Side-chain substitutions in a minibinder against auxin-binding protein 1

A tryptophan at the end of a proline-rich stretch is the landmark of this site on auxin-binding protein 1 (ABP) from Actinomycetes. Beside it runs a strand bearing an arginine and several small polar residues. The binder is a helical miniprotein of 77 residues.

Target sequence, possibly one domain of the protein: MRITRPAEQRVSTTPNAVMTTLASPTLSATADLSVWRVAMAAGQQGPRHLFDVEQVWVVLAGEPTVAGDGTEGRLAPGDAVTFPAGAQRRIAAGAGDVEFLVCGTGRGRAVPIADEGTPGEPVVPPWVA

Starting binder: MLKEILKTKKGRKLYRIQRNLIRNYVDAVIEDLDDAEEKVEKLLKVFFPGKEEKKTWKVVIKEVLKEARKERRRKKR

Backbone model:
């Protein structure tokens, strides 16, 4: 059993969001899972991207918009979104601050998608690893 | 070059968040520092792709890798 306290959590910041790793292979020696929080301030919008593994995103606060595969929906606290491996997505905070809890595999790679649809190079984000 | 970046509030903020992301990435993902620069540049292209953001990449990468090399040498001893 491995308990990770808030003082041990890895915080990674991008222009669009703040990610806090709660459990991962490199943080807490998990075999398969990574769990992190994503915080977005009002008005922030993340890039269009995909992951090469399945993820579940659970809304903890705010009313974000999630777009993917030609559909979009506004979410509320308690809602969960399942992204199959390879599913493109884009997330916008909207009028208020948003927080998600996210679970996926610790080997998942992010792939950015350019506006014209071209996928970029895969990377393992430091909040996943 | 670093002195010039740190003269403005915007530059200091950009330095701080890029440094944070690069440091976390190097510590968690990079096993061999000899090929780390190219991998870090790929990471920054994903998360800091803007023209103004790119101006700071090389300086921040160099700083973080220098620190990481020193720390890993100390831990080996």
């Amino acid at each position: 059993m491995r308990i990770t306290r808030p003082a041990e959590q890895r915080v990674s910041t991008t222009p669009n969001a703040v990610m806090t790793t709660l459990a991962s292979p490199t943080l807490s020696a998990t075999a398969d899972l990574s769990v992190w929080r994503v915080a977005m301030a009002a008005g922030q919008q993340g890039p269009r991207h995909l992951f090469d593994v399945e993820q579940v995103w659970v809304v903890l606060a705010g009313e974000p918009t999630v777009a993917g595969d030609g559909t979009e929906g506004r979410l509320a606290p308690g809602d969960a979104v399942t992204f199959p491996a390879g599913a493109q997505r884009r997330i916008a905070a909207g009028a208020g601050d948003v927080e998600f809890l996210v679970c996926g595999t610790g080997r998942g790679r992010a792939v950015p998608i350019a506006d014209e649809g071209t996928p970029g190079e895969p990377v393992v984000p430091p909040w996943v690893a | 070059m670093l002195k010039e970046i740190l003269k403005t509030k915007k530059g200091r903020k950009l330095y701080r968040i890029q440094r944070n992301l690069i440091r976390n990435y190097v510590d968690a993902v990079i096993e061999d520092l000899d090929d780390a620069e190219e991998k870090v540049e790929k990471l920054l292209k994903v998360f800091f792709p803007g023209k103004e953001e790119k101006k700071t990449w090389k300086v921040v990468i160099k700083e973080v890798l220098k620190e990481a090399r020193k720390e890993r040498r100390r831990k080996k001893r």

Nothing here is measured in a laboratory; all structures and effects on binding are computed predictions. Each mutant is made from the incumbent, the best design so far, and compared with it. Substitutions are always in the binder, and target residues are identified as such.

1. Asn20 hydrogen-bonds to the backbone of target Val11 and Thr13, Val29 grazes target Val124 and Ala129, and Phe48 rests on target Pro15. For predicted binding, is the Asn20Tyr, Val29Ala, Phe48Glu mutant an upgrade or a downgrade? Result: A large downgrade. No reliable bound arrangement emerges, so there are no new contacts to read. Replacing a compact hydrogen-bonding amide and shedding nonpolar surface may both contribute.

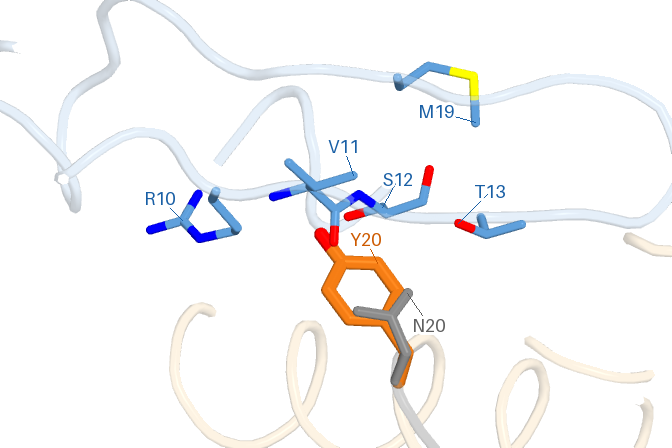
Asn20Tyr, overlaid on the earlier design's pose near target Arg10, Val11, Ser12, Thr13 and Met19, with the old side chain gray, the new one orange and target residues blue. Only one of the repeated predictions is pictured each time, with dashes for its possible hydrogen bonds; the text follows the consensus of the predictions, so the two can differ.

2. Asn20 holds the target strand's backbone, Leu43 brushes target Val123 and Pro126, and Glu53 just reaches target Pro15. Do Asn20Phe, Leu43Phe and Glu53Leu render the binder less effective? Result: Yes, it is predicted to be less effective. Phe43 lies against target Val123, Pro126 and Trp127, but Phe20 only skims target Val11 and Leu53 has no lasting contact. Binder Leu21 also leaves target Pro126 and Trp127. The lost backbone hydrogen bonds may outweigh the new aromatic packing.

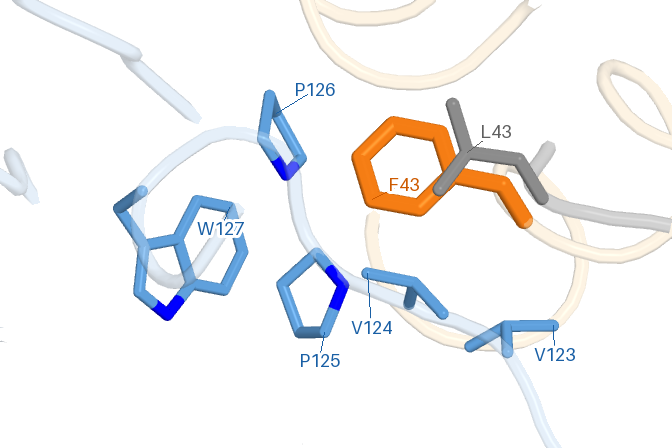
Leu43Phe beside the target stretch from Val123 to Trp127.

3. Lys39 has no stable target contact, Val46 sits against target Pro112 and Val123, and Phe47 against target Thr14 and Trp127. If the budget covers only mutants that improve binding, does Lys39Glu with Val46Ile and Phe47Tyr qualify? Result: It qualifies; predicted binding goes up, and this mutant becomes the incumbent. Tyr47 keeps the old ring's partners and adds target Pro47, Ile46 retains only target Pro112, and Glu39 has no regular partner. Binder Leu43 settles onto target Pro126. A better fit along helix 3 is plausible, though no single substitution can take the credit.

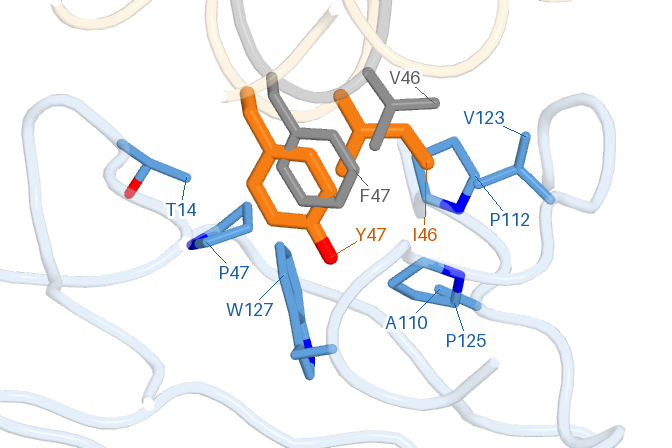
Phe47Tyr and Val46Ile with target Thr14, Pro47, Pro112, Val123 and Trp127.

4. In helix 2, Asn20 bonds to the target strand, Leu21 touches target Pro126 and Trp127, and Ala28 lightly meets target Arg10, Thr26 and Ala129. How would Asn20Glu, Leu21Phe and Ala28Asp change engagement with the target? Result: They greatly weaken modelled engagement. Phe21 adds target Ser12 and Thr14, and Asp28 forms a salt bridge with target Arg10. However, Glu20 loses the backbone bonds, and binder Asn24 loses its bond to target Ser12. Charged glutamate cannot donate a hydrogen bond as asparagine does, which may explain part of the fall.

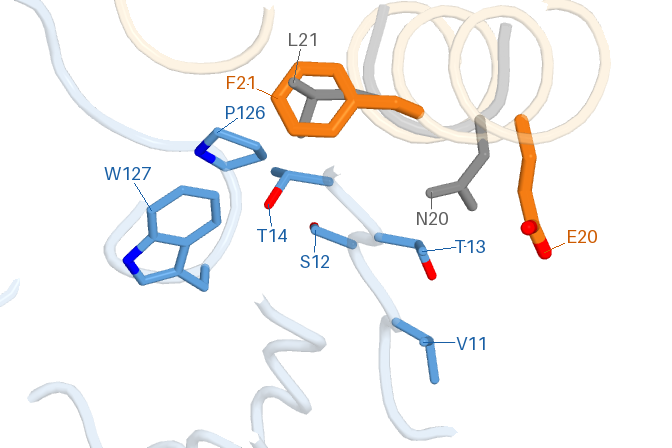
Leu21Phe and Asn20Glu with target Val11 to Thr14, Pro126 and Trp127.

5. Ile17 lies on target Thr13 and Pro15, while Glu39 has no consistent partner. Asn24 contacts target Arg10 and Pro126 and hydrogen-bonds to target Ser12 and the Val11 backbone. Is the Ile17Leu, Asn24Lys, Glu39Gln mutant an upgrade or a downgrade? Result: A predicted downgrade. Leu17 and Gln39 behave like their predecessors. Lys24 still touches the target but loses the hydrogen bonds, and binder Leu21 leaves target Trp127. The missing bonds and a positive charge beside target Arg10 are likely costs.

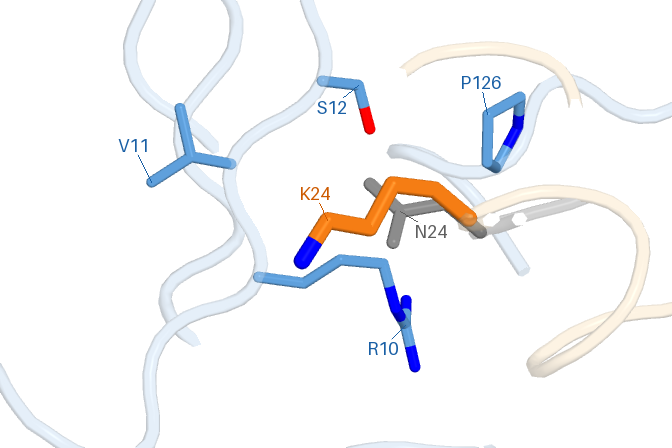
Asn24Lys among target Arg10, Val11, Ser12 and Pro126.

6. Ala28 makes only glancing contact with target Arg10, Thr26 and Ala129. Does Ala28Asp alone render the binder less effective? Result: Yes, less effective in the prediction. Asp28 forms a salt bridge with target Arg10, binder Tyr25 bonds to the backbone of target Val124, and binder Val29 gains packing, while binder Asn24 slips off target Pro126. These mostly favorable-looking changes do not explain the decline.

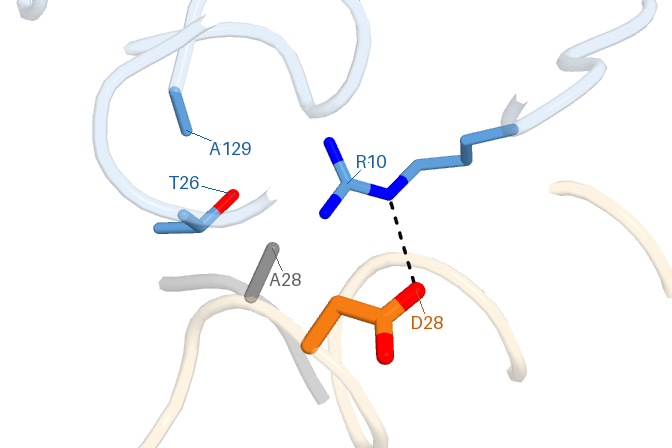
Ala28Asp near target Arg10, Thr26 and Ala129.

7. Tyr25 leans on target Pro126, Val26 makes no sustained contact, and Ala28 still only grazes the target. On a budget reserved for improved binding, does Tyr25Val with Val26Ile and Ala28Asp qualify? Result: It qualifies; computed binding rises, and all three substitutions carry forward. Val25 keeps target Pro126, Ile26 stays off the interface, and Asp28 pairs with target Arg10. Binder Leu21 shifts from target Pro126 and Trp127 to Ser12, and binder Lys42 loses its salt bridge to target Glu121. Since Ala28Asp alone loses ground, the change at 25, 26 or both makes the difference, perhaps by letting helix 2 seat more comfortably.

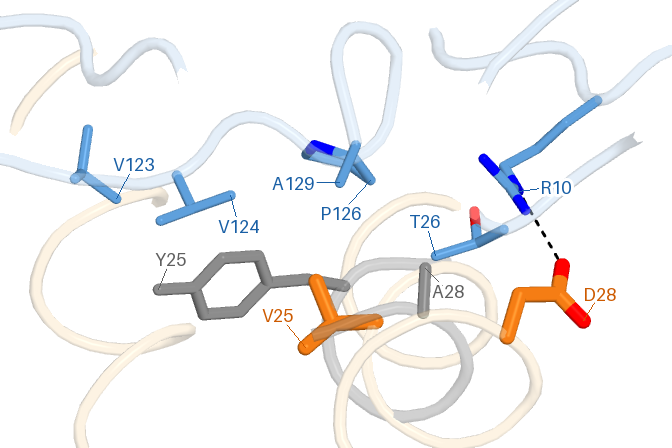
Ala28Asp and Tyr25Val with target Arg10, Thr26, Val124, Pro126 and Ala129.

8. Gln18, in helix 2, has no persistent contact with the target. How would Gln18Ala change engagement? Result: It strengthens predicted engagement and joins the incumbent. Ala18 has no partner either, but binder Ile46 gains target Pro47 and binder Tyr47 gains target Pro15. The effect is presumably indirect: alanine favors helices and may steady the fold that presents these side chains.

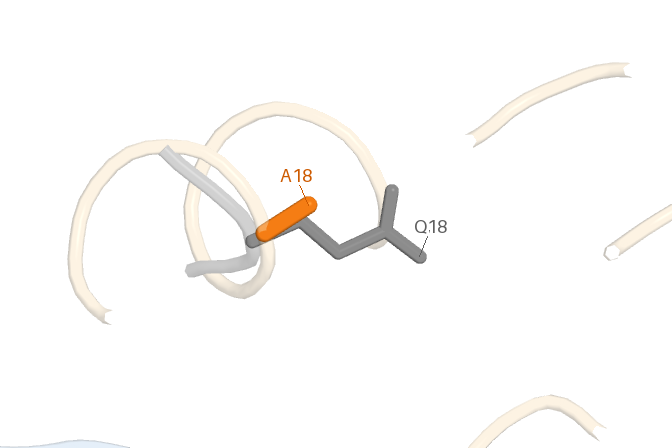
Gln18Ala, with no target residue close enough to be drawn.

9. Ile17 covers target Thr13, Thr14 and Pro15, Leu21 touches target Ser12, and Asp28 pairs with target Arg10. Is the Ile17Leu, Leu21Gly, Asp28Asn mutant an upgrade or a downgrade? Result: A steep downgrade in predicted binding. Leu17 keeps only target Thr13, Gly21 loses contact, and Asn28 trades the salt bridge for hydrogen bonds to target Arg10 and Thr26. Thinner packing, the lost charge and a flexible glycine within the helix could each contribute.

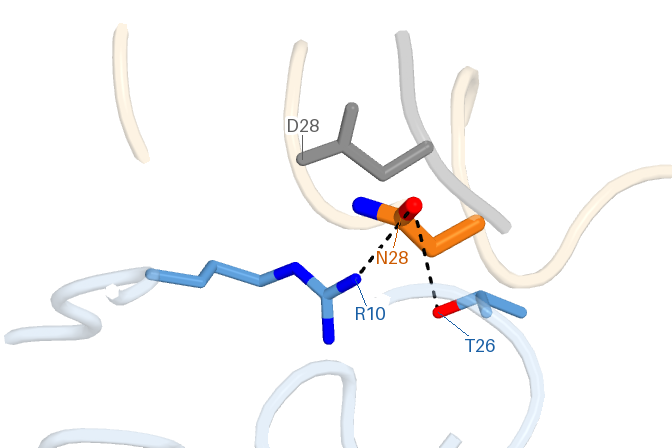
Asp28Asn with target Arg10 and Thr26.

10. Val29, in helix 2, sits against target Pro126 and Ala129. Does Val29Met render the binder less effective? Result: No; it is predicted to be about equally effective, and the incumbent keeps valine. Met29 also reaches target Val124, but binder Glu39, which by now packs against that residue, stops doing so. The longer side chain may simply exchange one contact for another.

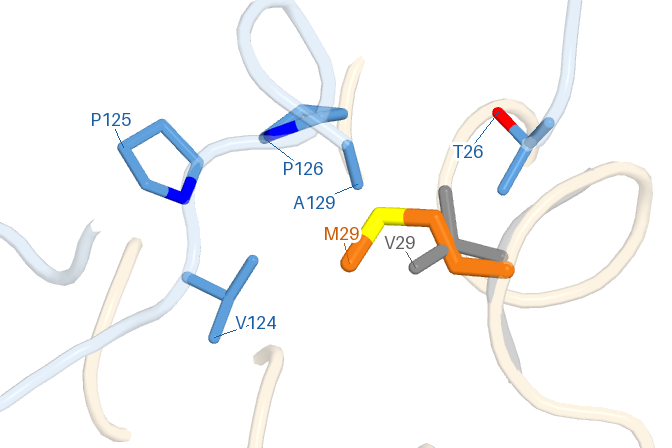
Val29Met near target Thr26, Val124, Pro125, Pro126 and Ala129.

11. Val25 touches target Pro126, and Ile46 target Pro47 and Pro112. Glu39 lies along target Val123 and Val124, bonding to the latter's backbone. If only improved binders earn funding, does restoring starting residues through Val25Tyr, Glu39Lys and Ile46Val qualify? Result: It does not; expected binding goes down. Tyr25 adds a bond to the target Val124 backbone, Val46 keeps both prolines, and binder Lys42 and Lys45 form salt bridges with target Glu121. Yet Lys39 merely brushes target Val123, binder Lys42 loses its backbone bond to target Pro122, and binder Val29 leaves target Pro126. A close fit here may matter more than added charge pairs.

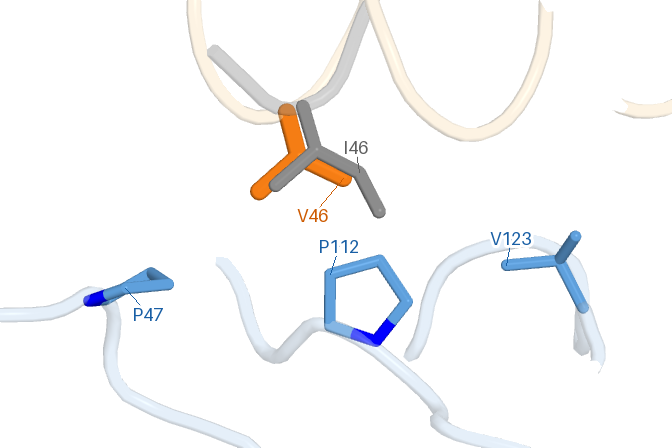
Ile46Val with target Pro47, Pro112 and Val123.

12. Ile17 spans target Thr13 to Pro15, Asn24 bonds to target Val11 and Ser12, and Ile46 meets target Pro47 and Pro112. How would Ile17Leu, Asn24Trp and Ile46Leu change engagement? Result: They sharply weaken computed engagement, and the binder cannot be placed with confidence. Tryptophan is the most drastic substitution and may be too bulky for the space between target Arg10 and Pro126, although the leucines could share the blame.

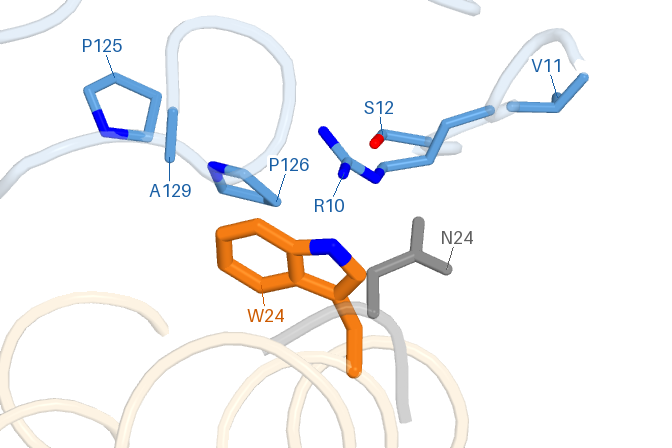
Asn24Trp with target Arg10, Val11, Ser12, Pro125, Pro126 and Ala129.

13. Leu21 contacts target Ser12, Asn24 bonds to target Ser12 and Val11, and Glu39 lies on target Val123 and Val124. Is the Leu21His, Asn24Tyr, Glu39Tyr mutant an upgrade or a downgrade? Result: A large predicted downgrade. His21 touches target Ser12 and Thr13, and both tyrosines retain backbone bonds, but the bond to target Ser12 disappears. Binder Asn20 loses its bond to target Thr13, and binder Ile17 leaves target Thr14 and Pro15. The new rings may push helix 2 out of alignment with the strand.

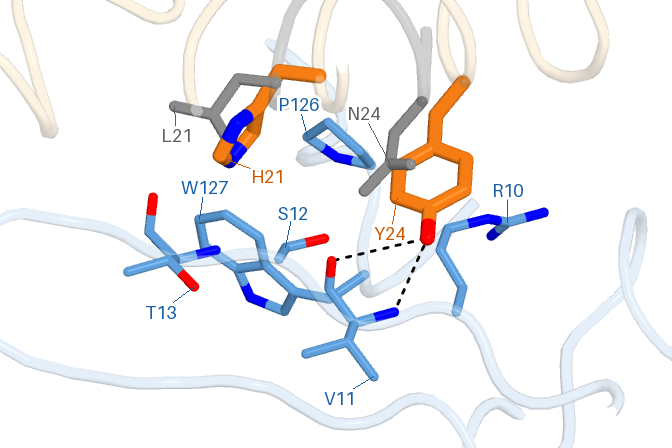
Asn24Tyr and Leu21His with target Arg10 to Thr13, Pro126 and Trp127.

14. Asp28 pairs with target Arg10, Val29 touches target Pro126 and Ala129, and Leu43 touches target Val123 and Pro126. With money only for better binding, does Asp28Ser with Val29Arg and Leu43Ala qualify? Result: It does not; predicted binding drops steeply. No trustworthy complex is obtained. Plausibly, the mutant gives up both the salt bridge and the nonpolar cover around target Pro126.

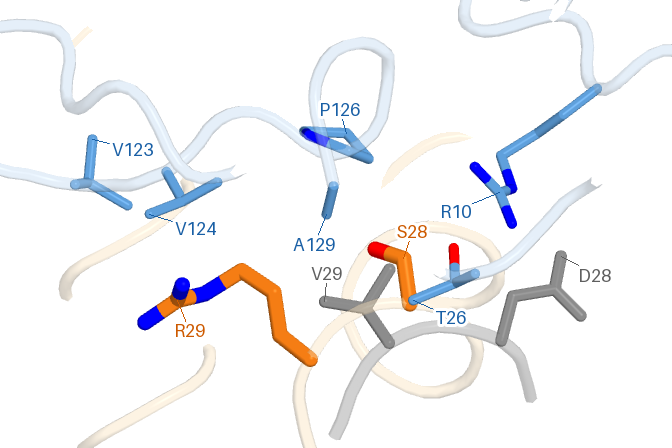
Val29Arg and Asp28Ser with target Arg10, Thr26, Val124, Pro126 and Ala129.

15. Asn20 bonds to target Val11 and Thr13, and Val25 rests on target Pro126. Lys42 lies against target Glu121 and Val123 and bonds to the target Pro122 backbone. How would Asn20Tyr, Val25Leu and Lys42Val change engagement? Result: They weaken modelled engagement severely, leaving the binder's position uncertain. Mutant 1 shares Asn20Tyr and this outcome, which casts suspicion on the tyrosine without isolating it. Valine also lacks lysine's hydrogen-bonding tip.

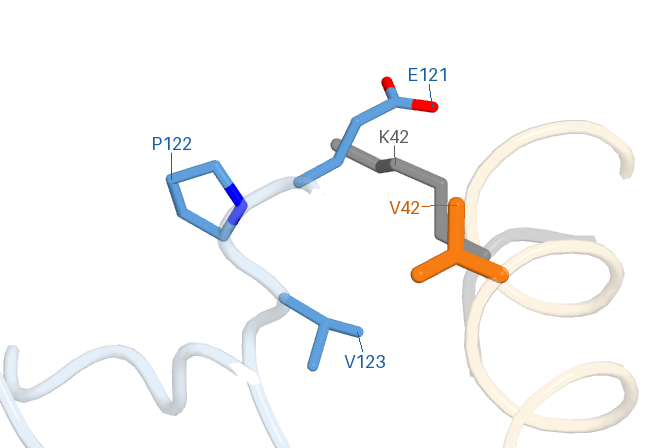
Lys42Val, overlaid on the earlier design's pose near target Glu121, Pro122 and Val123.

16. In helix 3, Glu39 and Lys42 bond to the backbone of target Val124 and Pro122, respectively, and Tyr47 touches target Thr14, Pro15 and Pro47. Do Glu39Arg, Lys42Ala and Tyr47Trp render the binder less effective? Result: Yes, it is predicted to be far less effective. Trp47 exchanges target Pro47 for Trp127 and bonds to target Asn16. Arg39 and Ala42 keep some packing but lose the backbone bonds, and binder Glu38 now sits close to target Glu121. The lost bonds and like-charge repulsion probably outweigh any gain.

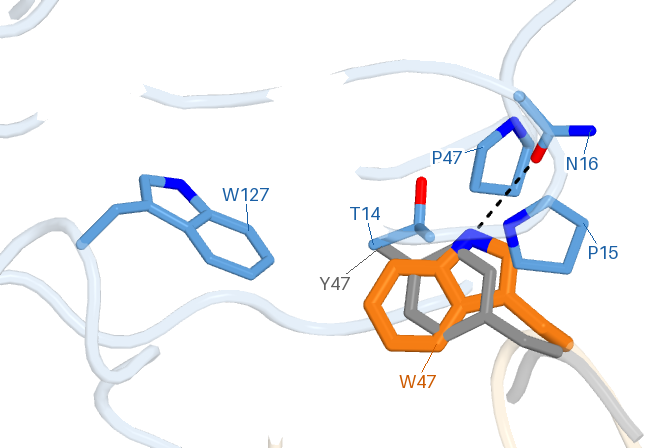
Tyr47Trp among target Thr14, Pro15, Asn16, Pro47 and Trp127.

17. Asp28 forms a salt bridge with target Arg10. For predicted binding, is Asp28Glu an upgrade or a downgrade? Result: Neither; it is a sideways move, and aspartate stays. Glu28 preserves the salt bridge, while binder Ile46 loses target Pro47. The flexible arginine seems able to accommodate either length of acid.

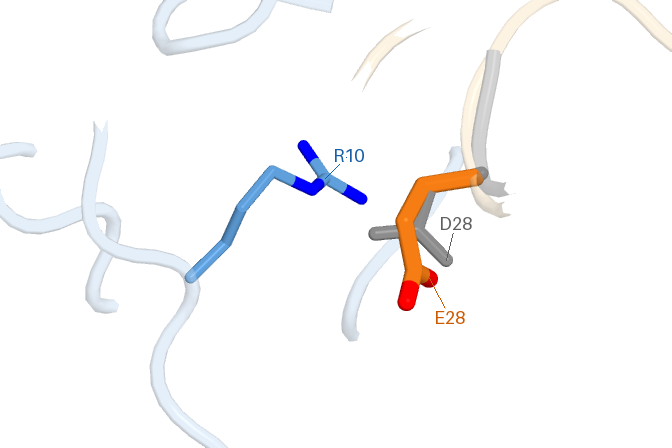
Asp28Glu with target Arg10.

The best design overall is mutant 8, which carries Gln18Ala, Tyr25Val, Val26Ile, Ala28Asp, Lys39Glu, Val46Ile and Phe47Tyr. It is predicted to bind far better than the starting binder, and its interface is modelled with confidence.

Final binder: MLKEILKTKKGRKLYRIARNLIRNVIDDVIEDLDDAEEEVEKLLKIYFPGKEEKKTWKVVIKEVLKEARKERRRKKR

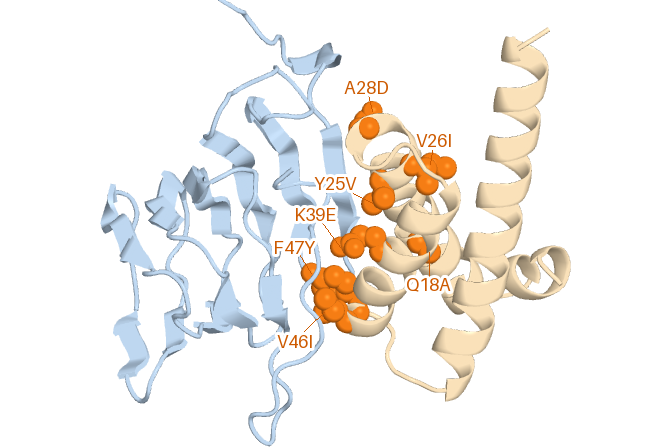
The whole final complex, with the target pale blue, the binder pale orange and side chains that differ from the start as orange spheres.

The predictions favor a binder that hydrogen-bonds to the target's exposed backbone and covers its prolines. In helix 2, the small amides of Asn20 and Asn24 hold the target strand from Val11 to Thr13, flanked by nonpolar Ile17 and Leu21. Every mutant replacing one of these four fares worse, though always alongside other substitutions. Val25, Val29 and Leu43 supply aliphatic cover for target Pro126, with methionine tolerated at 29. Either acid at 28 pairs with target Arg10, but introducing aspartate brings a gain only in company with Val25 and Ile26.

In helix 3, the favored arrangement has Glu39 and Lys42 bonding to the target backbone, with branched Ile46 and aromatic Tyr47, followed by Phe48 in the loop, covering target Pro112, Pro47 and Pro15. Away from the interface, alanine is preferred to glutamine at 18.

The predictions argue against rings or charges at binder positions 20 and 24, glycine at 21, stripping the nonpolar cover from target Pro126, and surrendering backbone hydrogen bonds for extra packing or salt bridges. Because these warnings come from combined substitutions, each remains an inference.